# Mutating an antibody Fv against Entner-Doudoroff aldolase

The target is Entner-Doudoroff aldolase from Clostridia.

Target sequence (residues written without a prefix): MKKQEIIEKLKQLKITAVIRNSDINTMFSLADALKKGGIEALEITVETPGALDVIKELNKENKYFVGAGTVLDAETARAAIIAGAKFIFTPVMRLDVIKLCNRYGIPVIPGATTPTEILTGYEAGADFIKVFPAGVFGPQYLKEILGPLKHIPIFVTGGINKNNIKDFILAGATGVSLGGALVDKDLIAKGMFDKITERAREFVNLVNQV

Starting Fv (heavy chain H: and light chain L:, each numbered sequentially): VH: EVKLEESGGGLVQPGGSMKLSCAASGFDFEGYEMDWVRQSPEKGLEWVAEIENKQEGYAIHYAESVKGRFTVSRDDSKSSVYLQMNSLRAEDTGIYYCSGFYLDYWGQGTLVTVSA VL: QVVLTQSPGIMSASPGEKVTITCSASSSLYGVYWFQQKPGTSPKLWIYSTKNLESGVPARFRGSGSGTSYSLTISRMEAEDAATYYCQQYSPYSVTFGGGTKLEIK

Computed backbone of the complex, before any changes:
Amino acid sequence: MKKQEIIEKLKQLKITAVIRNSDINTMFSLADALKKGGIEALEITVETPGALDVIKELNKENKYFVGAGTVLDAETARAAIIAGAKFIFTPVMRLDVIKLCNRYGIPVIPGATTPTEILTGYEAGADFIKVFPAGVFGPQYLKEILGPLKHIPIFVTGGINKNNIKDFILAGATGVSLGGALVDKDLIAKGMFDKITERAREFVNLVNQV
Amino acid sequence: EVKLEESGGGLVQPGGSMKLSCAASGFDFEGYEMDWVRQSPEKGLEWVAEIENKQEGYAIHYAESVKGRFTVSRDDSKSSVYLQMNSLRAEDTGIYYCSGFYLDYWGQGTLVTVSA
Amino acid sequence: QVVLTQSPGIMSASPGEKVTITCSASSSLYGVYWFQQKPGTSPKLWIYSTKNLESGVPARFRGSGSGTSYSLTISRMEAEDAATYYCQQYSPYSVTFGGGTKLEIK
Repeated sequence: MKKQEIIEKLKQLKITAVIRNSDINTMFSLADALKKGGIEALEITVETPGALDVIKELNKENKYFVGAGTVLDAETARAAIIAGAKFIFTPVMRLDVIKLCNRYGIPVIPGATTPTEILTGYEAGADFIKVFPAGVFGPQYLKEILGPLKHIPIFVTGGINKNNIKDFILAGATGVSLGGALVDKDLIAKGMFDKITERAREFVNLVNQV
Repeated sequence: EVKLEESGGGLVQPGGSMKLSCAASGFDFEGYEMDWVRQSPEKGLEWVAEIENKQEGYAIHYAESVKGRFTVSRDDSKSSVYLQMNSLRAEDTGIYYCSGFYLDYWGQGTLVTVSA
Repeated sequence: QVVLTQSPGIMSASPGEKVTITCSASSSLYGVYWFQQKPGTSPKLWIYSTKNLESGVPARFRGSGSGTSYSLTISRMEAEDAATYYCQQYSPYSVTFGGGTKLEIK
């Protein structure tokens, strides 16, 4: 899959699921439940032991659309790319990670909060910018930033839930990364994957209403 | 210590209405999903309705057998969940349980009898 | 709507006997949940996510199964195990229970 195809898929899907679990059997059940609910893009956070093996296993046969999250340095980004990650999310602005991802033709979505950080990442060649923690600042903050920066595609992450996701899309977000509001650790521990499918469907429906 | 106490049951005529209440204590009520489940000798245990927490937008789902006749609601400030039952039928007779956190916590039940 | 069929509907067992209760689903599930109910009391969660014992459940209980076929097993029946057992499942926007298995002590 070429870089531009991955970028267009992220734009079309709009929602990514942020996943911090590394147990492989749980991960297949979770990925399947999310896909049944309409969420195909999976962001596996790499701070969890075994996360790279999970990325590798989920990418077999191209059944799932899997990238890496919580990438803090170029060494980790390279390891995630080798494991088969289709895209790289960072929580912070790291120019060396952007450069590495561009070198290997992998979309990169670095974290930023301020207009200066957003523009810095965009000028360095980032494909999207992740505004984090978006829920703390609210959708009006994003709307104001996108006044002069409307050409920059933005993912919003941090504190996004069913009560505010539509407001963020209306404010101009290109996509959304969902953590605990979707990938609920209590539901996972209870084995309630059909409830996760329900939540995924509800988020997809809310985004489609905009 | 989690405690769920149902009230409001009793005898009602077919076509009548009744409102059940469930008072909760011993946990952070507003963070929990809540359910109504009923039991009869004829049908055993039958899920009736759920209402999600605030973060889930108070999403509501009903069993097909009660959809359009029953309304579930909650008041987080009173740590309470309610079931408004309209157009009652004989087959609605049973013990109604309040349950929470995906059927982990159960109350003692309140009896609803729908009979002429 | 997923239908859960429990078998048997009623059974008796002597102390020390092995007991197996089955739960069959009309379509494939991620897992089932088992509830124990004694007369005059509400149901209690007993086994969650197919095989995990709830806190306080004796180790003689075991849950197993996958797909459409699940079971609850008691390795050595005790008098306190006499109760009705229900299997339960979640499907999207729906919850269903099995018809129950009444287990009696001989």

All structures and binding changes here are computed predictions for each variant, not measurements.

## Round 1: H: glutamate 50 to tyrosine, L: tyrosine 90 to serine

With H:Tyr50 and L:Ser90, the binder is predicted to hold the target far more loosely than the parent sequence, the best design so far.

In CDR-H2, H:Glu50 forms a salt bridge with the target's Lys195 but sits near the like-charged Glu198. Tyrosine gives up the bridge and hydrogen-bonds to Glu198. In CDR-L3, serine only grazes Met192 and Asp194, whereas L:Tyr90 rests against Met192 and Lys195. H:Glu33 picks up a bridge to Lys195, apparently too little compensation. Both mutations are dropped.

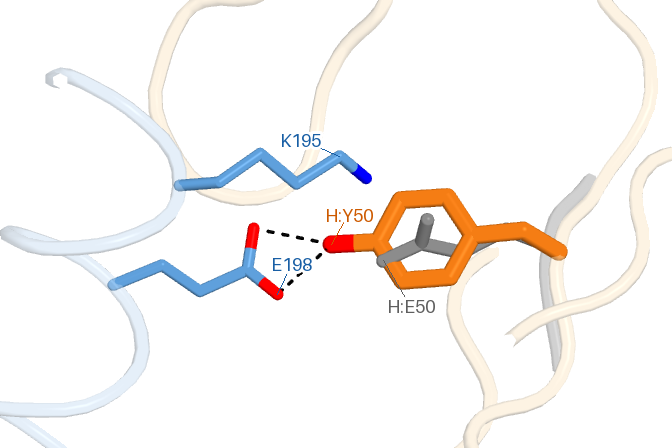
H: glutamate 50 to tyrosine beside Lys195 and Glu198, with the old side chain gray, the new one orange and target residues blue. The close-ups each come from a single predicted structure, whose polar contacts are dashed; only those that persist from model to model count as bonds in the text.

## Round 2: L: tyrosine 33 to histidine, L: serine 91 to arginine

The L:His33 and L:Arg91 variant is predicted to engage the target far less strongly than the parent sequence, which stays.

L:Tyr33 in CDR-L1 hydrogen-bonds to the backbone of Lys190 and Gly191, while L:Ser91 only brushes Asp194 and Glu198. The variant has no reliable modelled placement, so its contacts cannot explain the loss.

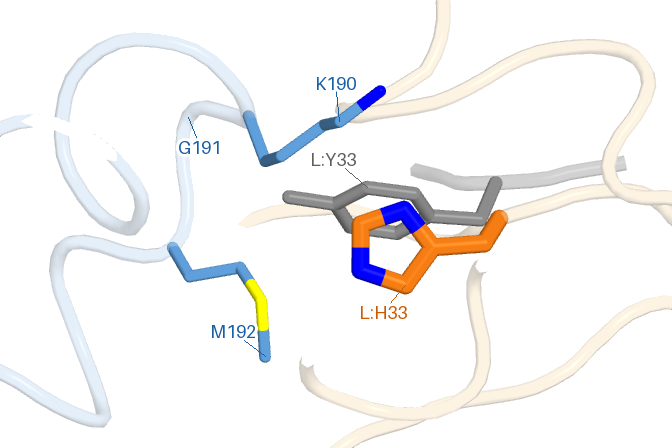
L: tyrosine 33 to histidine, with Lys190, Gly191 and Met192.

## Round 3: H: glutamate 56 to isoleucine, L: tyrosine 90 to arginine

By prediction, H:Ile56 and L:Arg90 leave the binder binding much less tightly, and neither is kept.

H:Glu56 in CDR-H2 forms salt bridges with Lys162 and Arg199, which isoleucine cannot do. L:Arg90 puts a positive charge where tyrosine lies against Lys195. Either could hurt, but the modelled complex is too uncertain to tell.

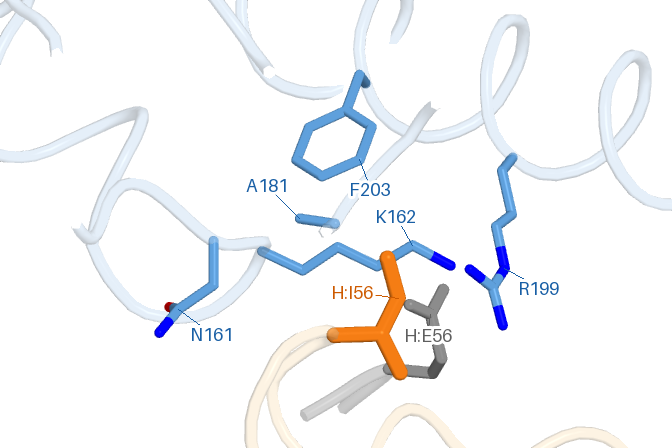
H: glutamate 56 to isoleucine, with Lys162, Ala181 and Arg199.

## Round 4: H: glutamate 56 to aspartate, H: phenylalanine 101 to tyrosine

The computed verdict on H:Asp56 with H:Tyr101 is a large loss in affinity, so the parent sequence stands.

Aspartate keeps the charge but is a carbon shorter. It still touches Lys162, yet the salt bridges disappear, suggesting that reach matters. In CDR-H3, tyrosine retains phenylalanine's contact with Asp186 and Lys190 and adds a hydrogen bond to Asp186. Elsewhere, L:Tyr30 loses its bond to Asp32.

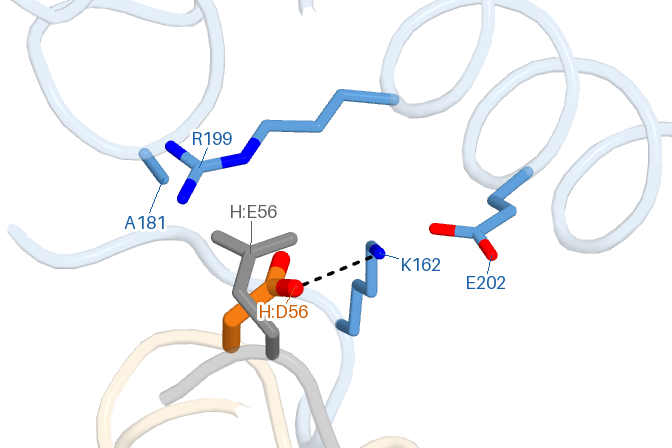
H: glutamate 56 to aspartate, with Lys162, Arg199 and Glu202.

## Round 5: L: proline 92 to leucine, L: tyrosine 93 to arginine

The binder receives L:Leu92 and L:Arg93. The predicted outcome for binding is a steep decline, and both are discarded.

These CDR-L3 positions face an acidic stretch of helix. L:Pro92 sits against Asp194, and L:Tyr93 lies along Glu198 and Glu202, its backbone hydrogen-bonded to Glu198. Arginine looks complementary, but no dependable arrangement emerges, leaving the cause open.

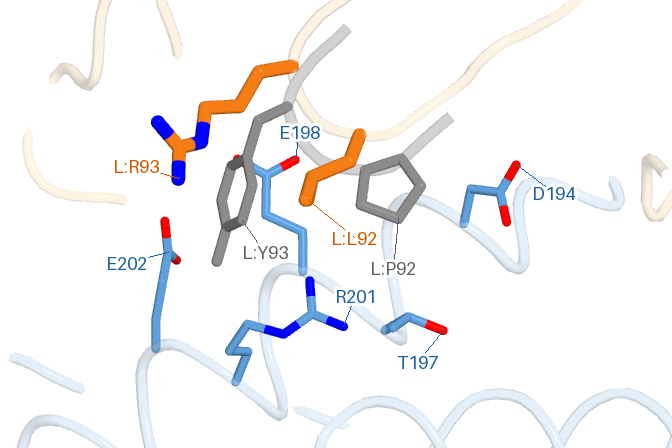
L: proline 92 to leucine and L: tyrosine 93 to arginine, with Asp194, Glu198 and Glu202.

## Round 6: H: tyrosine 102 to serine, L: serine 91 to glutamate

With H:Ser102 and L:Glu91, the modelled grip on the target is far looser than that of the parent sequence, which is retained.

H:Tyr102 in CDR-H3 nestles against Leu187, Met192 and Lys195 and hydrogen-bonds to Arg199. Serine is probably too small to fill that space, while L:Glu91 brings negative charge toward Asp194 and Glu198. Both explanations are inferences, as the variant cannot be placed reliably.

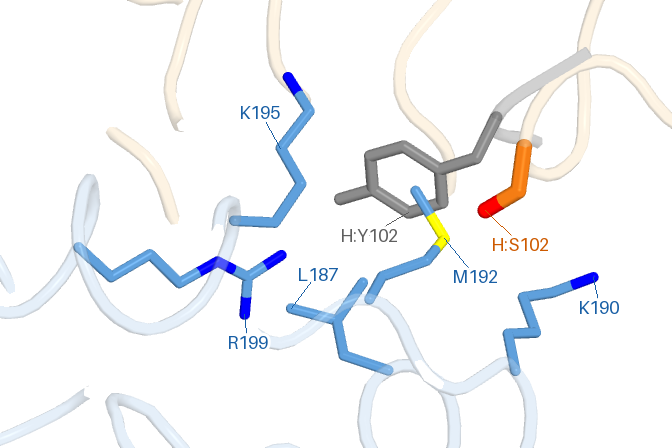
H: tyrosine 102 to serine, laid onto the parent sequence's pose, with Leu187, Met192, Lys195 and Arg199.

## Round 7: L: tyrosine 90 to glutamine, L: serine 91 to arginine

The L:Gln90 and L:Arg91 variant engages the target far less strongly in the prediction and is set aside.

Arginine gains a salt bridge with Asp194. However, glutamine keeps only the Met192 side of tyrosine's contact, and L:Tyr93 loses its backbone bond to Glu198. The new charge pair seemingly cannot offset the disturbance to CDR-L3.

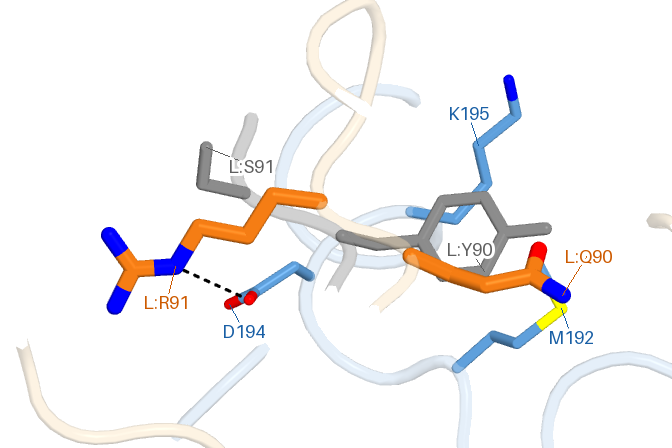
L: tyrosine 90 to glutamine and L: serine 91 to arginine, with Met192, Asp194 and Lys195.

## Round 8: H: glutamate 56 to glutamine, L: glycine 31 to alanine

H:Gln56 and L:Ala31 are expected to leave the binder binding more tightly, and this variant becomes the parent sequence.

Glutamine has glutamate's length without its charge. The salt bridges go, but so does the repulsion from Glu202. The amide, which can both donate and accept hydrogen bonds, links to Lys162 and the Ala181 backbone while the side chain stays against Arg199. Polar reach may therefore matter more here than charge. In CDR-L1, alanine lightly touches Gly191, where glycine had no steady contact. The mutations share the credit.

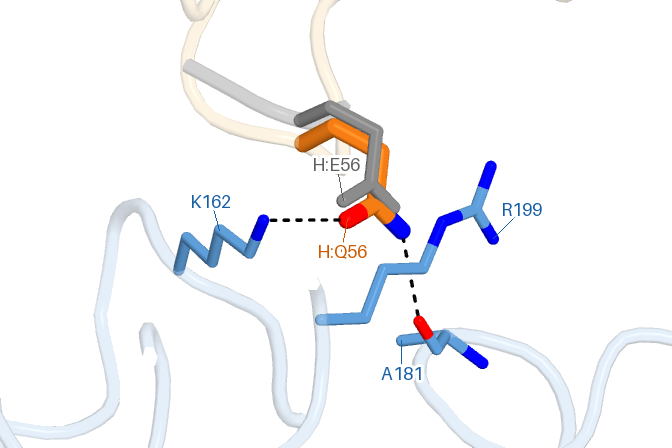
H: glutamate 56 to glutamine, with Lys162, Ala181 and Arg199.

## Round 9: H: phenylalanine 101 to tyrosine, L: tyrosine 90 to leucine

For H:Tyr101 with L:Leu90, the prediction is a loss in affinity against the new parent sequence, so neither is adopted.

Tyrosine again adds a hydrogen bond to Asp186. Leucine touches Met192, Asp194 and Lys195, whereas L:Tyr90 in this parent rests only on Met192. The contacts look richer and do not explain the decline.

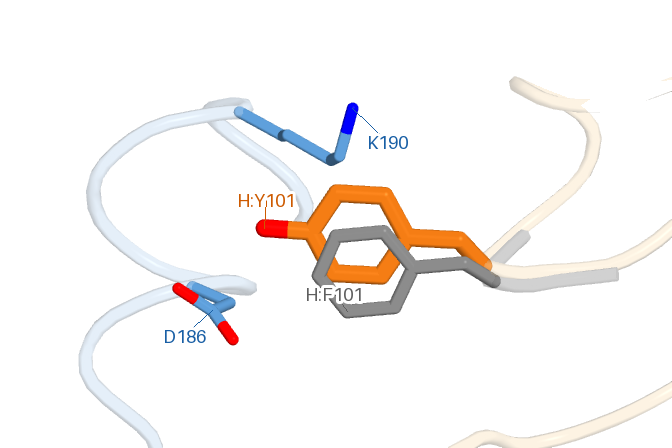
H: phenylalanine 101 to tyrosine, with Asp186 and Lys190.

## Round 10: H: tyrosine 102 to serine, L: tyrosine 90 to phenylalanine

H:Ser102 and L:Phe90 go in together. The computed outcome is a sharp decline in binding, and the parent sequence remains.

Phenylalanine removes only a hydroxyl beside Met192, while serine removes the ring that meets Leu187 and Met192 and carries the hydroxyl bonded to Arg199. As in round 6, no trustworthy complex forms. That casts suspicion on H:Ser102, though it is never tested alone.

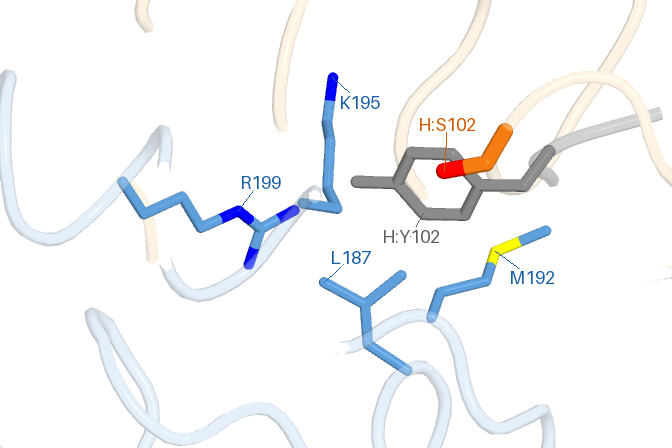
H: tyrosine 102 to serine, with Leu187, Met192 and Arg199.

## Round 11: H: glutamine 56 to tryptophan, H: aspartate 104 to phenylalanine

With H:Trp56 and H:Phe104, the binder is predicted to hold on much more loosely than the parent sequence, and both are dropped.

Tryptophan keeps the Ala181 backbone bond and reaches Phe203, but loses the hydrogen bond to Lys162. In CDR-H3, phenylalanine trades the salt bridge with Lys190 for nonpolar contact with Lys190 and Met192. The binder shifts, and H:Glu50 and H:Glu52 lose their bridges to Lys195. Added bulk appears a poor substitute for these charge pairs.

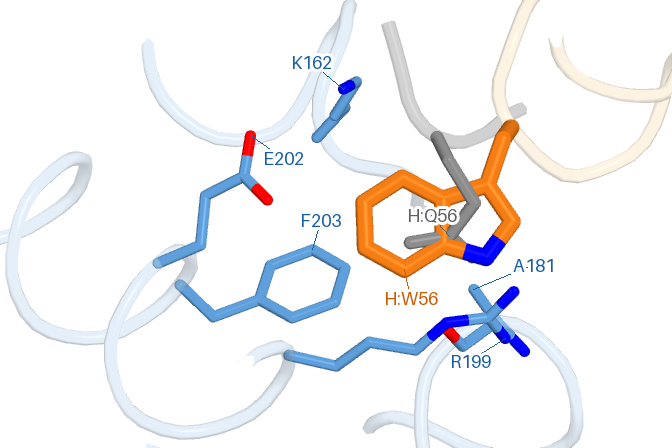
H: glutamine 56 to tryptophan, with Lys162, Ala181, Arg199 and Phe203.

## Round 12: H: glutamate 50 to aspartate, L: tyrosine 30 to glycine

The H:Asp50 and L:Gly30 variant is modelled as engaging the target far less strongly, leaving the parent sequence unchanged.

The shorter aspartate scarcely reaches Lys195. H:Glu52 also loses its bridge to that lysine, though H:Glu33 gains one. In CDR-L1, L:Tyr30 hydrogen-bonds to Lys36 and leans on Phe193 and Asp194, while glycine offers only a backbone bond to Asp194. Both positions plausibly need their longer side chains.

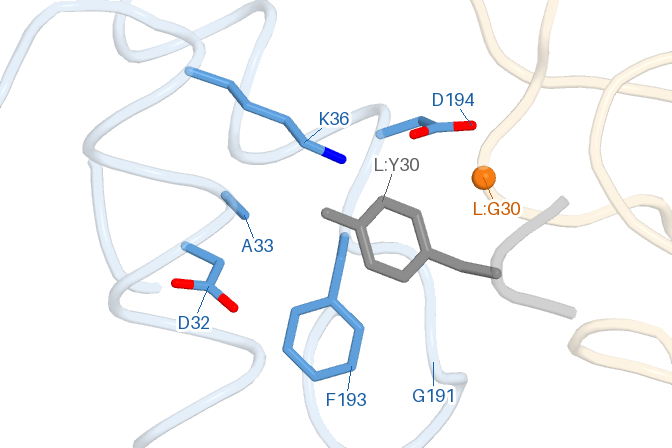
L: tyrosine 30 to glycine, with Lys36, Phe193 and Asp194.

## Round 13: H: phenylalanine 101 to histidine, L: asparagine 52 to lysine

H:His101 and L:Lys52 are predicted to leave the binder binding more tightly, and both join the parent sequence.

Histidine replaces phenylalanine's nonpolar contact with a hydrogen bond to Asp186 and another from its own backbone to Lys190. In CDR-L2, lysine reaches the Ala189 backbone, where asparagine had no lasting contact. L:Tyr90 also regains Lys195. Since H:Tyr101 bonds to Asp186 in variants that lose, that bond alone may not explain the gain. The smaller ring or the lysine could contribute.

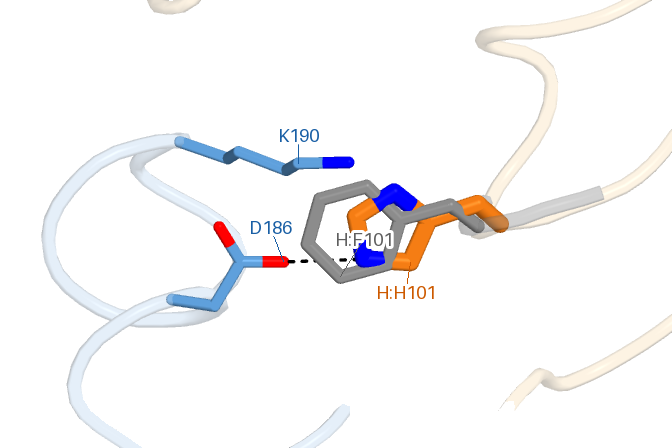
H: phenylalanine 101 to histidine, with Asp186 and Lys190.

## Round 14: H: glutamine 55 to glutamate, L: proline 92 to glutamate

The computed reading of H:Glu55 with L:Glu92 is no real difference in affinity, so the parent sequence stays.

H:Glu55 in CDR-H2 touches Asn161 and Ala181, replacing a backbone-to-backbone bond with Lys162. L:Glu92 turns proline's contact with Arg201 into a salt bridge, but leaves Asp194 and lies against the like-charged Glu198. Gains and losses may cancel.

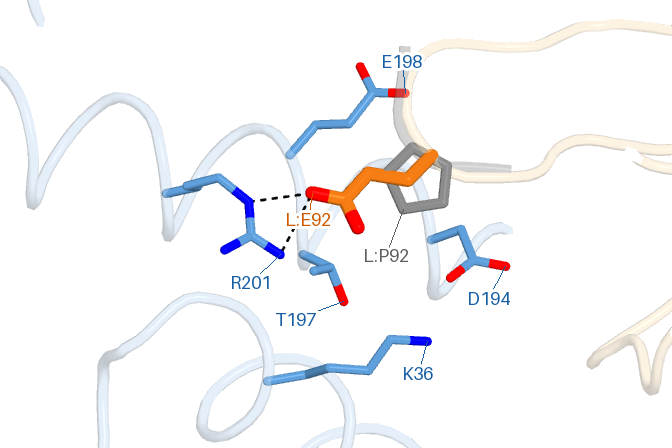
L: proline 92 to glutamate, with Asp194, Glu198 and Arg201.

## Round 15: L: tyrosine 90 to aspartate, L: serine 91 to aspartate

The binder takes on L:Asp90 and L:Asp91. The predicted outcome for binding is a decline, and neither is kept.

L:Asp90 forms a salt bridge with Lys195 but abandons Met192. L:Asp91 loses serine's light touch on Asp194 and Glu198, perhaps through repulsion. The binder shifts, and H:Lys54 and H:Gln55 lose their backbone bonds to Asn163 and Lys162.

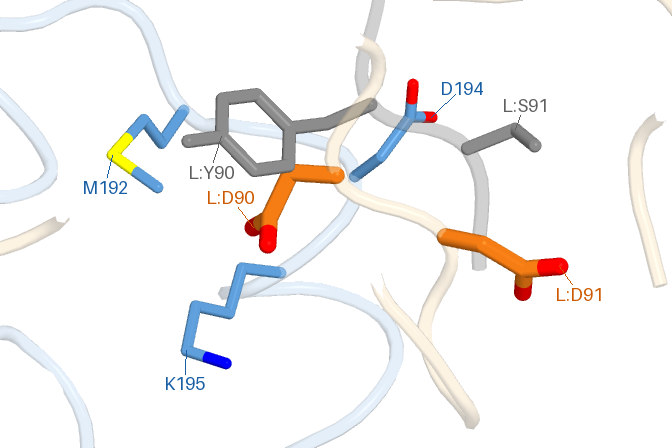
L: tyrosine 90 to aspartate and L: serine 91 to aspartate, with Met192, Asp194 and Lys195.

## Round 16: H: glycine 57 to leucine, L: tyrosine 33 to tryptophan

With H:Leu57 and L:Trp33, the binder is expected to hold on about as tightly as the parent sequence, which is retained.

In CDR-H2, leucine settles against Lys162, Asn163 and Leu206, where glycine hardly made contact, but H:Lys54, H:Gln55 and H:Gln56 lose bonds involving backbone atoms. Tryptophan exchanges tyrosine's bonds to the Lys190 and Gly191 backbone for contact with Gly191 and Met192. Extra packing seems to balance lost hydrogen bonds.

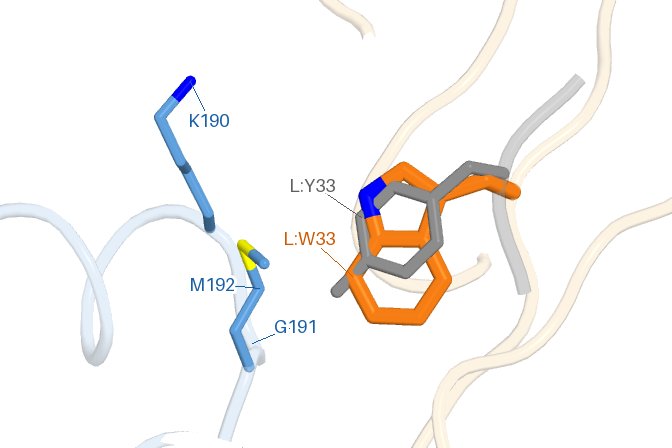
L: tyrosine 33 to tryptophan, with Lys190, Gly191 and Met192.

## The resulting design

The best design is the round 13 variant, carrying H:Gln56, H:His101, L:Ala31 and L:Lys52. It is predicted to bind far better than the starting Fv, through a confidently modelled interface.

Final sequence: VH: EVKLEESGGGLVQPGGSMKLSCAASGFDFEGYEMDWVRQSPEKGLEWVAEIENKQQGYAIHYAESVKGRFTVSRDDSKSSVYLQMNSLRAEDTGIYYCSGHYLDYWGQGTLVTVSA VL: QVVLTQSPGIMSASPGEKVTITCSASSSLYAVYWFQQKPGTSPKLWIYSTKKLESGVPARFRGSGSGTSYSLTISRMEAEDAATYYCQQYSPYSVTFGGGTKLEIK

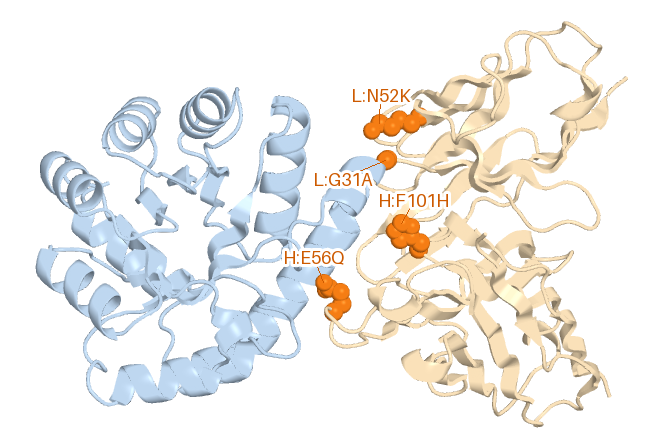
The whole final complex, with the target pale blue, the binder pale orange and side chains that differ from the start as orange spheres.

## What this target wants from a binder

Because every round pairs mutations, preferences at single positions are inferences. The predictions favor tyrosines along the target's helices and the Gly191–Met192 loop: H:Tyr102 and L:Tyr90 around Met192 and Lys195, L:Tyr30 at Lys36 and Phe193, and L:Tyr93 at Glu198 and Glu202. L:33 appears to accept either tyrosine or tryptophan.

They also favor acidic partners for the target's lysines, with H:Glu50 and H:Glu52 at Lys195 and H:Asp104 at Lys190. The predicted gains come with a neutral amide at H:56 reaching Lys162 and Ala181, paired with alanine at L:31, and with histidine at H:101 facing Asp186, paired with lysine at L:52 reaching Ala189.

The predictions argue against shrinking H:Tyr102 or L:Tyr30, replacing L:Tyr90, shortening H:50 or H:56 to aspartate, charging L:91, or combining bulky aromatics at H:56 and H:104. They favor a new salt bridge or hydrogen bond only when the surrounding interface largely survives.